Scientist: The target is an ACT domain-containing protein from Sunxiuqinia: MSLKDQFLSWVLNRKQNEQNRQVRAVNLNKIKTAGILWKMEDQKVFKLLVSQLKKQGISVHALCFSEQRGSVQGEAIFSPADFSLFGKIKNSEIQQFIDEKSDILIDISLSSGIEMQYIRGLSKAAFKVGWSNAEPNFFDMTIDVSSQKEPGYLVEQLLYYLAELNKQQVVNEIE

The starting minibinder is: MTRRLKNAPPGRIKITARYYDPVTGNYHDLVGVVESDGEEATVSVSVEGPPEMSEELRREIEQLAEELEKILMKR

Structure prediction before any mutation:
């Protein structure tokens, strides 16, 4: 385990131990903003997700992981190199994503890598959704894709769930 | 709760949402599962965790469970 990985793990352990938040604060019927954490190889699925969320009136703030330095036009991208030996974030796109107080964070990466775990754990989104076989994974909701470990499968299930909630929000907006 | 679906594609979908009860200090998991053999599927929604739960959270989780079940049944 690298010194970077050790430091990031220490930060995540402190965050987990200090966390005293009300996870139930998210009303899934009233989602207006979404953060999306995705991997470069899943661009087709990412574009579908963004398109469908925008159809639901949901504003999107996205951050893409790449193992290697690279670019996707119009998208914020980060790599392991954007973290220093002591876990300092060297890419402002990461910090901006973390600081965004989205209603929901949707992580379609299916990743258990420490950089992704770090961003999930520090994100200020009110509700965090995805799947990972790692613990901790910091998700408030997991969609179990263990039978079909594909981002497309996760996105299909999530979009169905969100679309049904938004329809009912128009008809049954009672809490 | 367990409900029956027809014509669901084969596979398994599990949705787990964790909720914190500030009154008791406990965490509870709302769990939804759809499991299909290709002819029929079962949809189950349950709450897992310690039995101690405040009345306020119990009411909210029961409502969320009904919403989750409706969504899973509409596949």
């Amino acid at each position: 385990m690298s010194l970077k990985d050790q430091f990031l793990s220490w930060v995540l352990n402190r965050k987990q131990n200090e966390q005293n938040r009300q996870v139930r604060a998210v009303n899934l019927n009233k989602i207006k903003t979404a953060g999306i954490l995705w991997k470069m190889e899943d661009q087709k699925v990412f574009k579908l997700l963004v398109s469908q969320l925008k159809k639901q009136g949901i504003s999107v703030h996205a951050l893409c992981f790449s193992e290697q330095r690279g670019s996707v036009q119009g998208e914020a991208i980060f790599s392991p190199a954007d973290f220093s030996l002591f876990g300092k974030i060297k890419n402002s796109e990461i910090q901006q994503f973390i600081d965004e107080k989205s209603d929901i964070l949707i992580d379609i990466s299916l990743s258990s890598g420490i950089e992704m775990q770090y961003i999930r754990g520090l994100s200020k989104a009110a509700f965090k959704v995805g799947w990972s076989n790692a613990e901790p994974n910091f998700f408030d909701m997991t969609i179990d894709v263990s039978s079909q470990k594909e981002p497309g499968y996760l996105v299909e299930q999530l979009l169905y769930y969100l679309a049904e909630l938004n329809k009912q929000q128009v008809v049954n907006e009672i809490e | 709760m367990t409900r029956r679906l027809k014509n669901a594609p084969p596979g398994r979908i599990k949705i787990t949402a964790r909720y914190y009860d500030p009154v008791t200090g406990n965490y509870h998991d709302l769990v939804g599962v759809v499991e299909s053999d290709g002819e029929e599927a079962t949809v189950s929604v349950s709450v897992e965790g310690p039995p101690e739960m405040s009345e306020e959270l119990r009411r909210e989780i029961e409502q969320l469970a009904e919403e989750l079940e409706k969504i899973l049944m509409k596949r």

Colleague: All structures and binding effects here are model predictions, so experiments might show something different.

Scientist: The first step is R12L, in the binder's second strand. What happens?

Colleague: Predicted binding is essentially unchanged. Neither version has a reliable pose, so there are no contacts to interpret. The start remains the reference, the design to beat.

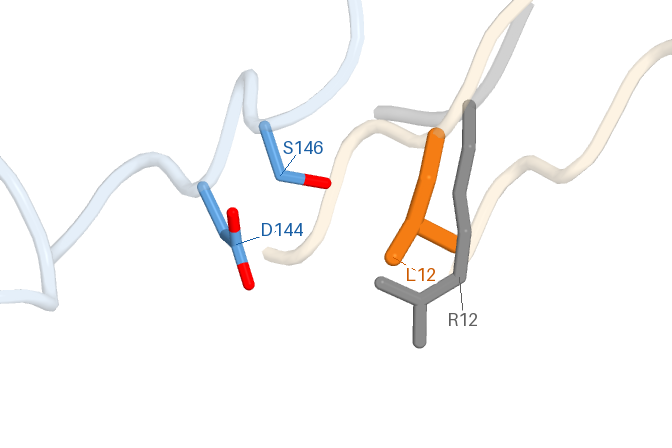
R12L near target Asp144 and Ser146, with the old side chain gray, the new one orange and target residues blue. Throughout, dashed lines are the polar contacts of just the one model drawn; the text counts only contacts that most of the models share.

Scientist: What about I13E with R18Y, on that strand?

Colleague: The pair underperforms in silico and is dropped. The binder's placement is still uncertain, so contacts offer no explanation.

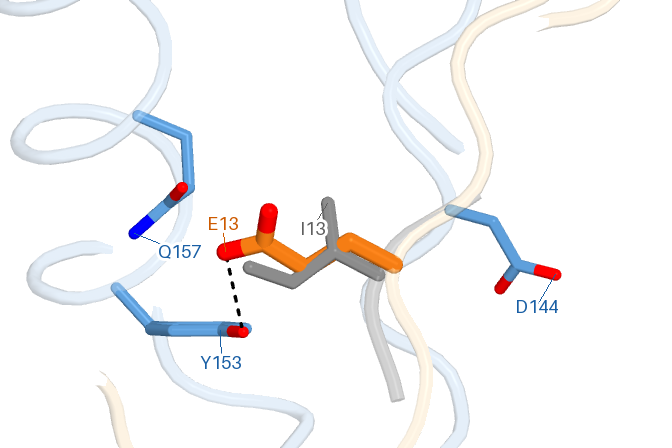
I13E with target Asp144, Tyr153 and Gln157.

Scientist: And A17F, also in the second strand?

Colleague: It brings a large predicted gain and becomes the reference. The binder now has a well-defined pose, with Phe17 against target Phe127, Met141 and Leu165. The ring probably fills a hydrophobic patch that alanine's methyl group cannot reach.

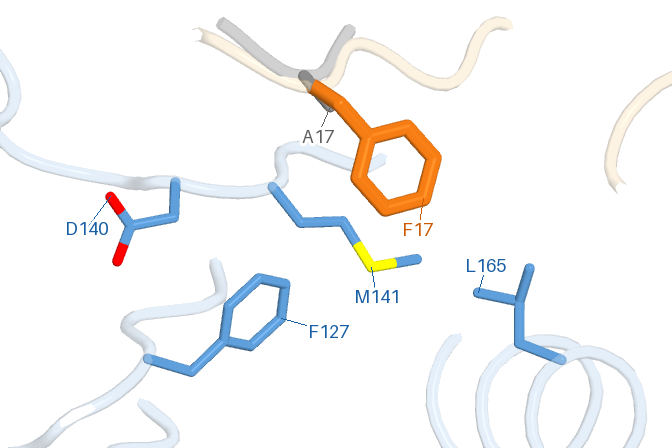
A17F with target Phe127, Asp140, Met141 and Leu165.

Scientist: How does I71L fare, in the binder's helix?

Colleague: The modelled interaction gets weaker, so Ile71 stays. Isoleucine contacts target Tyr161, Glu164, Leu165 and Gln168, whereas leucine keeps only Leu165 and Gln168. The pose shifts, separating binder Phe17 from target Leu165 and binder Glu67 from target Gln168. Both side chains are hydrophobic, so their branching seems to matter.

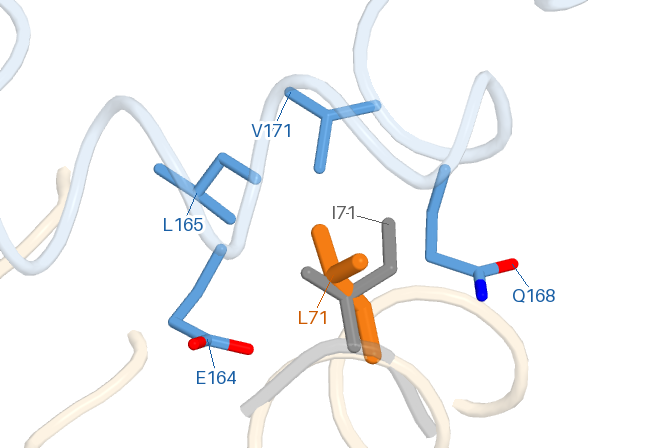
I71L with target Glu164, Leu165, Gln168 and Val171, the old binder overlaid on the new pose.

Scientist: Suppose Y19F in the second strand comes with E67R in the helix?

Colleague: The calculation favors them, and both enter the reference. Binder residue 19 rests on target Val23 with or without its hydroxyl. Binder Arg67 keeps the contact with target Gln168, adds Gln169, and trades a hydrogen bond to Asn172 for one to the Leu165 backbone. Either mutation could be responsible.

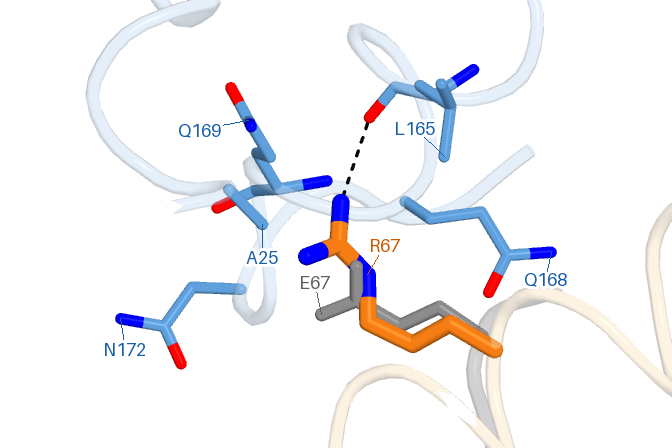
E67R with target Leu165, Gln168, Gln169 and Asn172.

Scientist: What do L64W in the helix and R75S at the binder's tail do?

Colleague: They cause a large predicted loss and are discarded. Binder Leu64 grazes target Ala25 and Leu165, and the much bulkier tryptophan only grazes Val26 and Leu165. Serine gives up arginine's light contact with target Tyr160 and Tyr161. Binder Lys74 also comes near target Lys167, which may add repulsion.

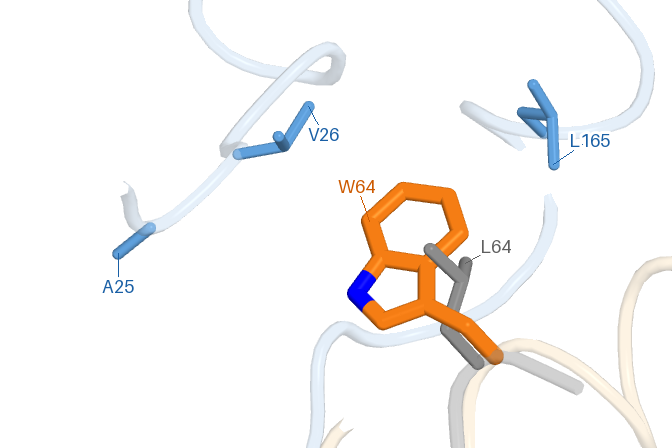
L64W with target Ala25, Val26 and Leu165.

Scientist: How about I15L and Y27V, in the second and third strands, plus R67I?

Colleague: They tie with the reference in silico and are not kept. Binder Leu15 adds target Ile143 to isoleucine's contacts with Met141 and Tyr161. However, binder residues 27 and 67 lose hydrogen bonds to the target backbone at Gln19 and Leu165, and binder Glu60 loses its salt bridge to target Arg24. These effects may cancel.

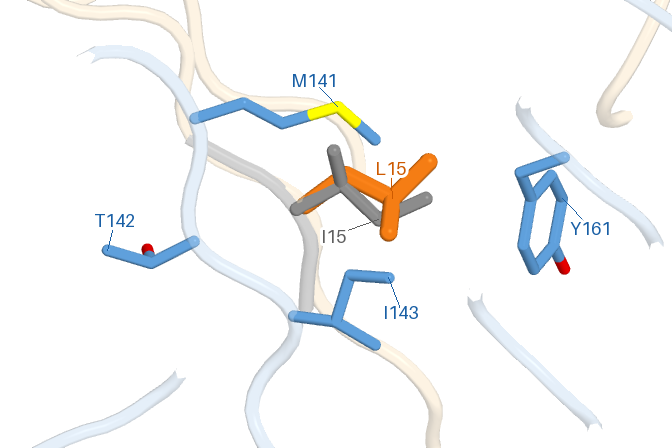
I15L with target Met141, Thr142, Ile143 and Tyr161.

Scientist: And I15L with Y20Q, further along its strand, and R75V?

Colleague: That set is disfavored by the calculation, so the reference stands. Leucine again reaches target Ile143, but glutamine loses tyrosine's packing against target Asn20 and Arg21, and valine has no lasting contact with the target. Those losses plausibly outweigh the added packing.

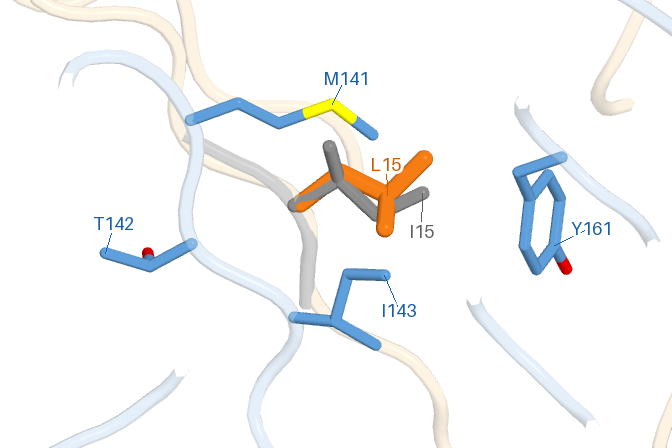
I15L beside target Met141, Thr142, Ile143 and Tyr161.

Scientist: What does R67I do alone?

Colleague: The modelled interaction holds steady, and the reference keeps Arg67. Isoleucine still meets target Gln168 but loses Gln169 and the hydrogen bond to Leu165, while binder Ile13 picks up target Ile143. Arginine's polar contact appears dispensable.

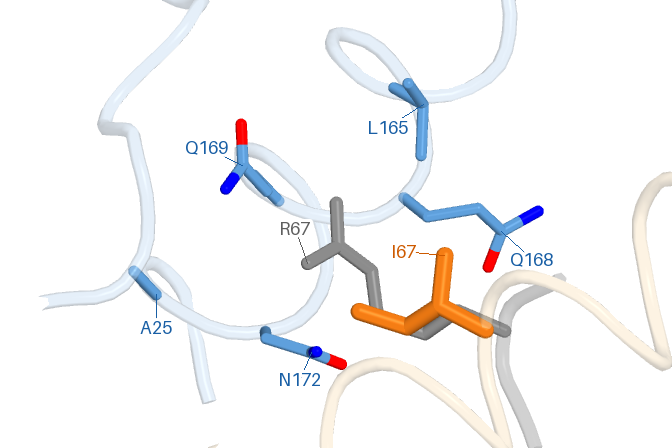
R67I with target Leu165, Gln168, Gln169 and Asn172.

Scientist: Back on the second strand, what comes of R12H with F17D?

Colleague: The pair underperforms heavily in silico and is rejected. No reliable pose remains. Binder Arg12 only skims target Ser147, whereas Phe17 sits against target Phe127, Met141 and Leu165. Putting a charge into that hydrophobic patch is the likelier cause, though this step does not isolate it.

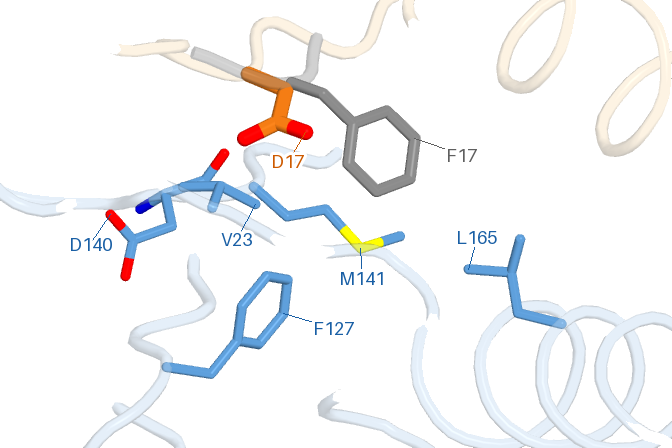
F17D with target Phe127, Met141 and Leu165, the variant overlaid on the earlier design's pose.

Scientist: What if F19Y restores the tyrosine, alongside R75I?

Colleague: The modelled interaction gets much weaker, and neither is retained. Binder Phe19 lies against target Val23, while Tyr19 merely brushes target Ala25. Binder residue 75 lightly touches target Tyr160 and Tyr161 either way. Such modest changes do not explain the size of the loss, especially as tyrosine reaches Val23 in an earlier reference.

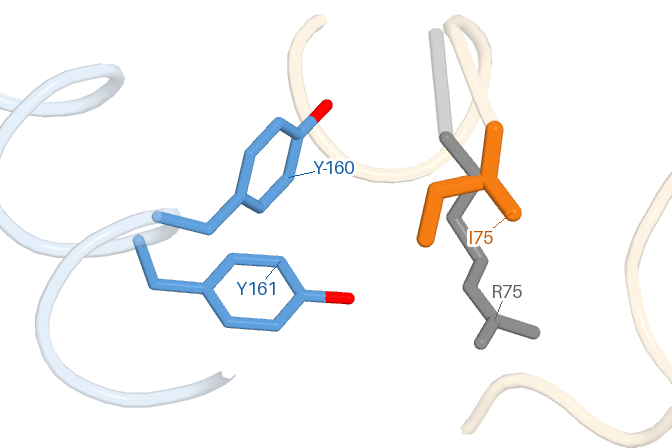
R75I with target Tyr160 and Tyr161.

Scientist: How does V34H in the third strand do with Q63S and R67I in the helix?

Colleague: This combination outperforms the reference in silico and replaces it. Binder residues 34 and 63 have no persistent target contact before or after. Ile67 keeps only target Gln168, and binder Ile13 gains target Ile143, just as with R67I alone. Since that step is neutral, the other mutations probably contribute, but the contacts do not show how.

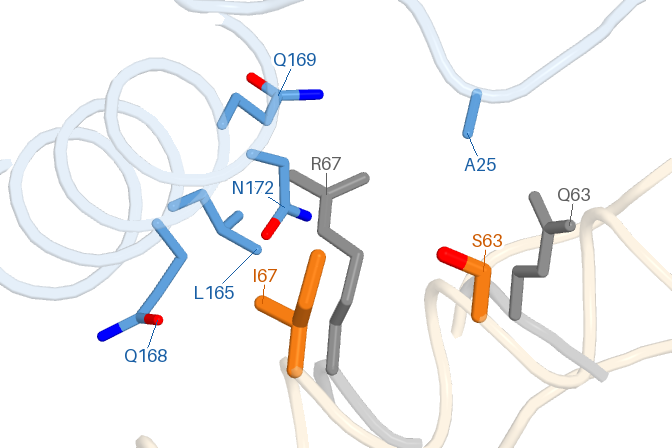
R67I and Q63S with target Ala25, Leu165, Gln168, Gln169 and Asn172.

Scientist: What about K14A and T16Y in the second strand, with I71H?

Colleague: The predicted loss is large, so all are dropped. Both strand positions keep their backbone hydrogen bonds, to target Asp144 and Thr142, although alanine loses packing on Asp144 and tyrosine adds some on Thr142. Binder His71 leaves target Glu164, Leu165 and Gln168, hydrogen bonding to Gln157 and lying against Tyr160 and Tyr161. Binder Phe17 also trades target Leu165 for Tyr161. The more polar histidine may be rearranging the hydrophobic center of the interface.

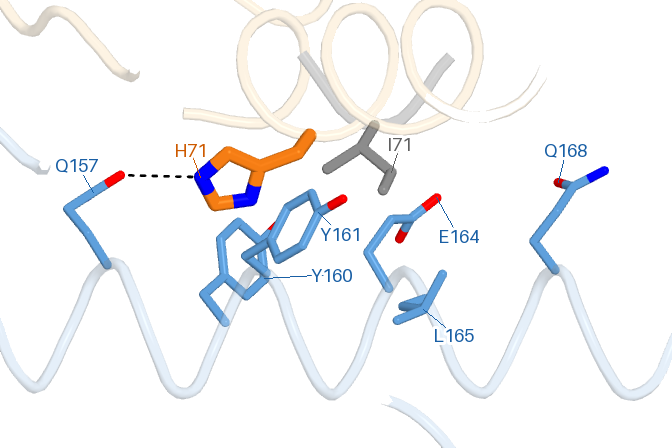
I71H with target Gln157, Tyr160, Tyr161, Glu164, Leu165 and Gln168.

Scientist: And F17S by itself?

Colleague: It is strongly disfavored by the calculation, and Phe17 stays. Serine loses target Phe127, Met141 and Leu165 and only brushes Val23 and Arg24. The strand pairing slips too: binder Lys14 moves from target Asp144 to Thr142, and binder Arg12 takes its place. This suggests that the ring holds the strand in register.

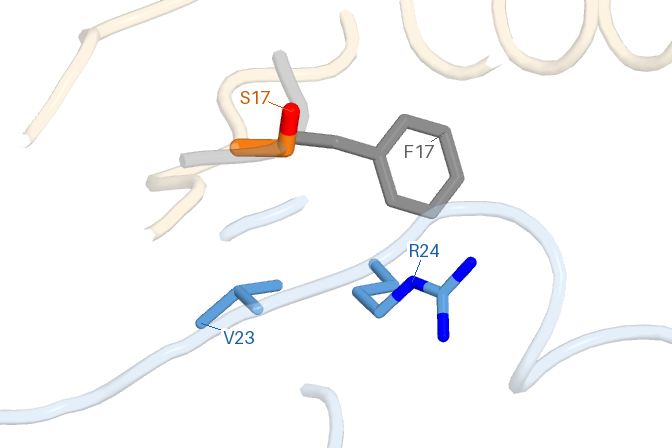
F17S with target Val23 and Arg24, the old binder overlaid on the new pose.

Scientist: What follows from R12Y, I13T and T16V, all on that strand?

Colleague: There is no clear predicted gain or loss, so the reference is unchanged. Binder residue 12 remains peripheral, and Thr13 loses target Ile143 but keeps Tyr161. Binder Val16 preserves the hydrogen bond to target Thr142, as a bond between backbones needs no side-chain hydroxyl.

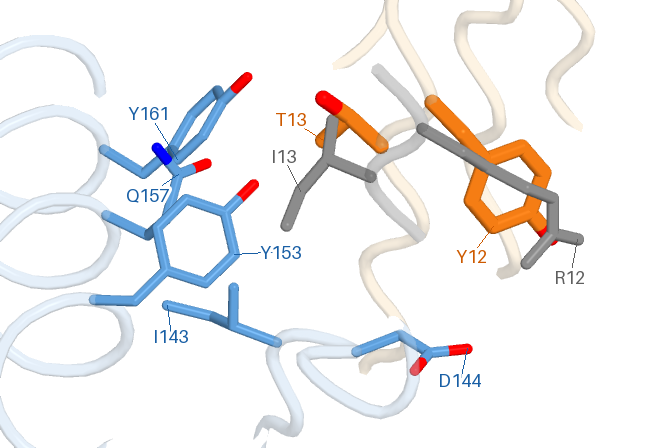
I13T and R12Y with target Ile143, Asp144, Tyr153 and Tyr161.

Scientist: And R12K with Y20R?

Colleague: The calculation rates them level with the reference, and they are not adopted. Binder Lys12, like arginine, skims target Ser147 and Tyr153. Binder Arg20 replaces tyrosine's glancing contacts along target Asn20 to Val23 with hydrogen bonds to Asn20 and the Gln19 backbone. Such bonds to a loop may gain little over bonds to water.

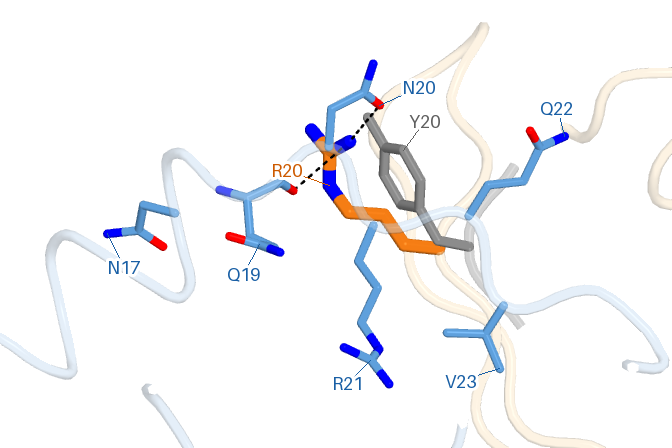
Y20R with target Gln19, Asn20, Arg21, Gln22 and Val23.

Scientist: Which design comes out best overall?

Colleague: The one carrying A17F, Y19F, V34H, Q63S and E67I relative to the start, which it far outperforms in silico: MTRRLKNAPPGRIKITFRFYDPVTGNYHDLVGVHESDGEEATVSVSVEGPPEMSEELRREIESLAEILEKILMKR

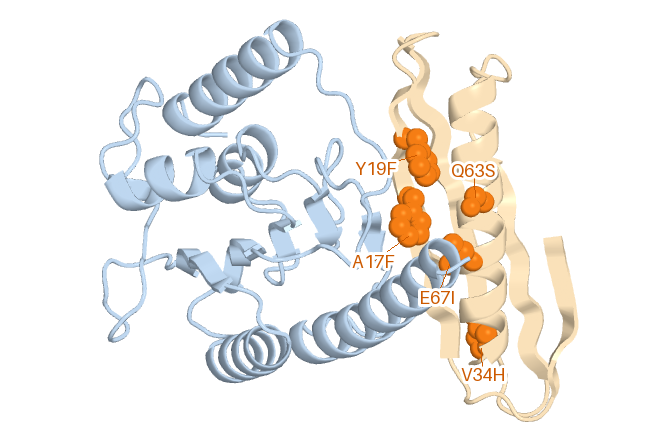
The final complex, with the target pale blue, the binder pale orange and side chains that differ from the start as orange spheres.

Scientist: So what does this target want from a binder?

Colleague: The predictions favor a paired strand supported by hydrophobic packing. Binder Lys14, Thr16 and Arg18 bond through their backbones to target Asp144, Thr142 and Asp140. The clearest side-chain preference is a large hydrophobic ring at binder position 17, against target Phe127, Met141 and Leu165. At binder position 71, isoleucine suits the target helix around Tyr161 and Leu165 better than leucine does.

Binder Ile13 and Ile15 extend the packing over target Ile143, Met141 and Tyr161, though they seem more tolerant, as do binder positions 12, 16 and 67. Binder Phe19 looks worth keeping, and so does Arg75, which in the best design hydrogen bonds to target Gln157 and Tyr161, but the evidence for both comes from combined mutations.

The calculation disfavors small or charged residues at binder position 17 and, less certainly, histidine at 71 and tryptophan at 64. Extra hydrogen bonds at the rim bring no clear predicted gain, so the central hydrophobic fit comes first.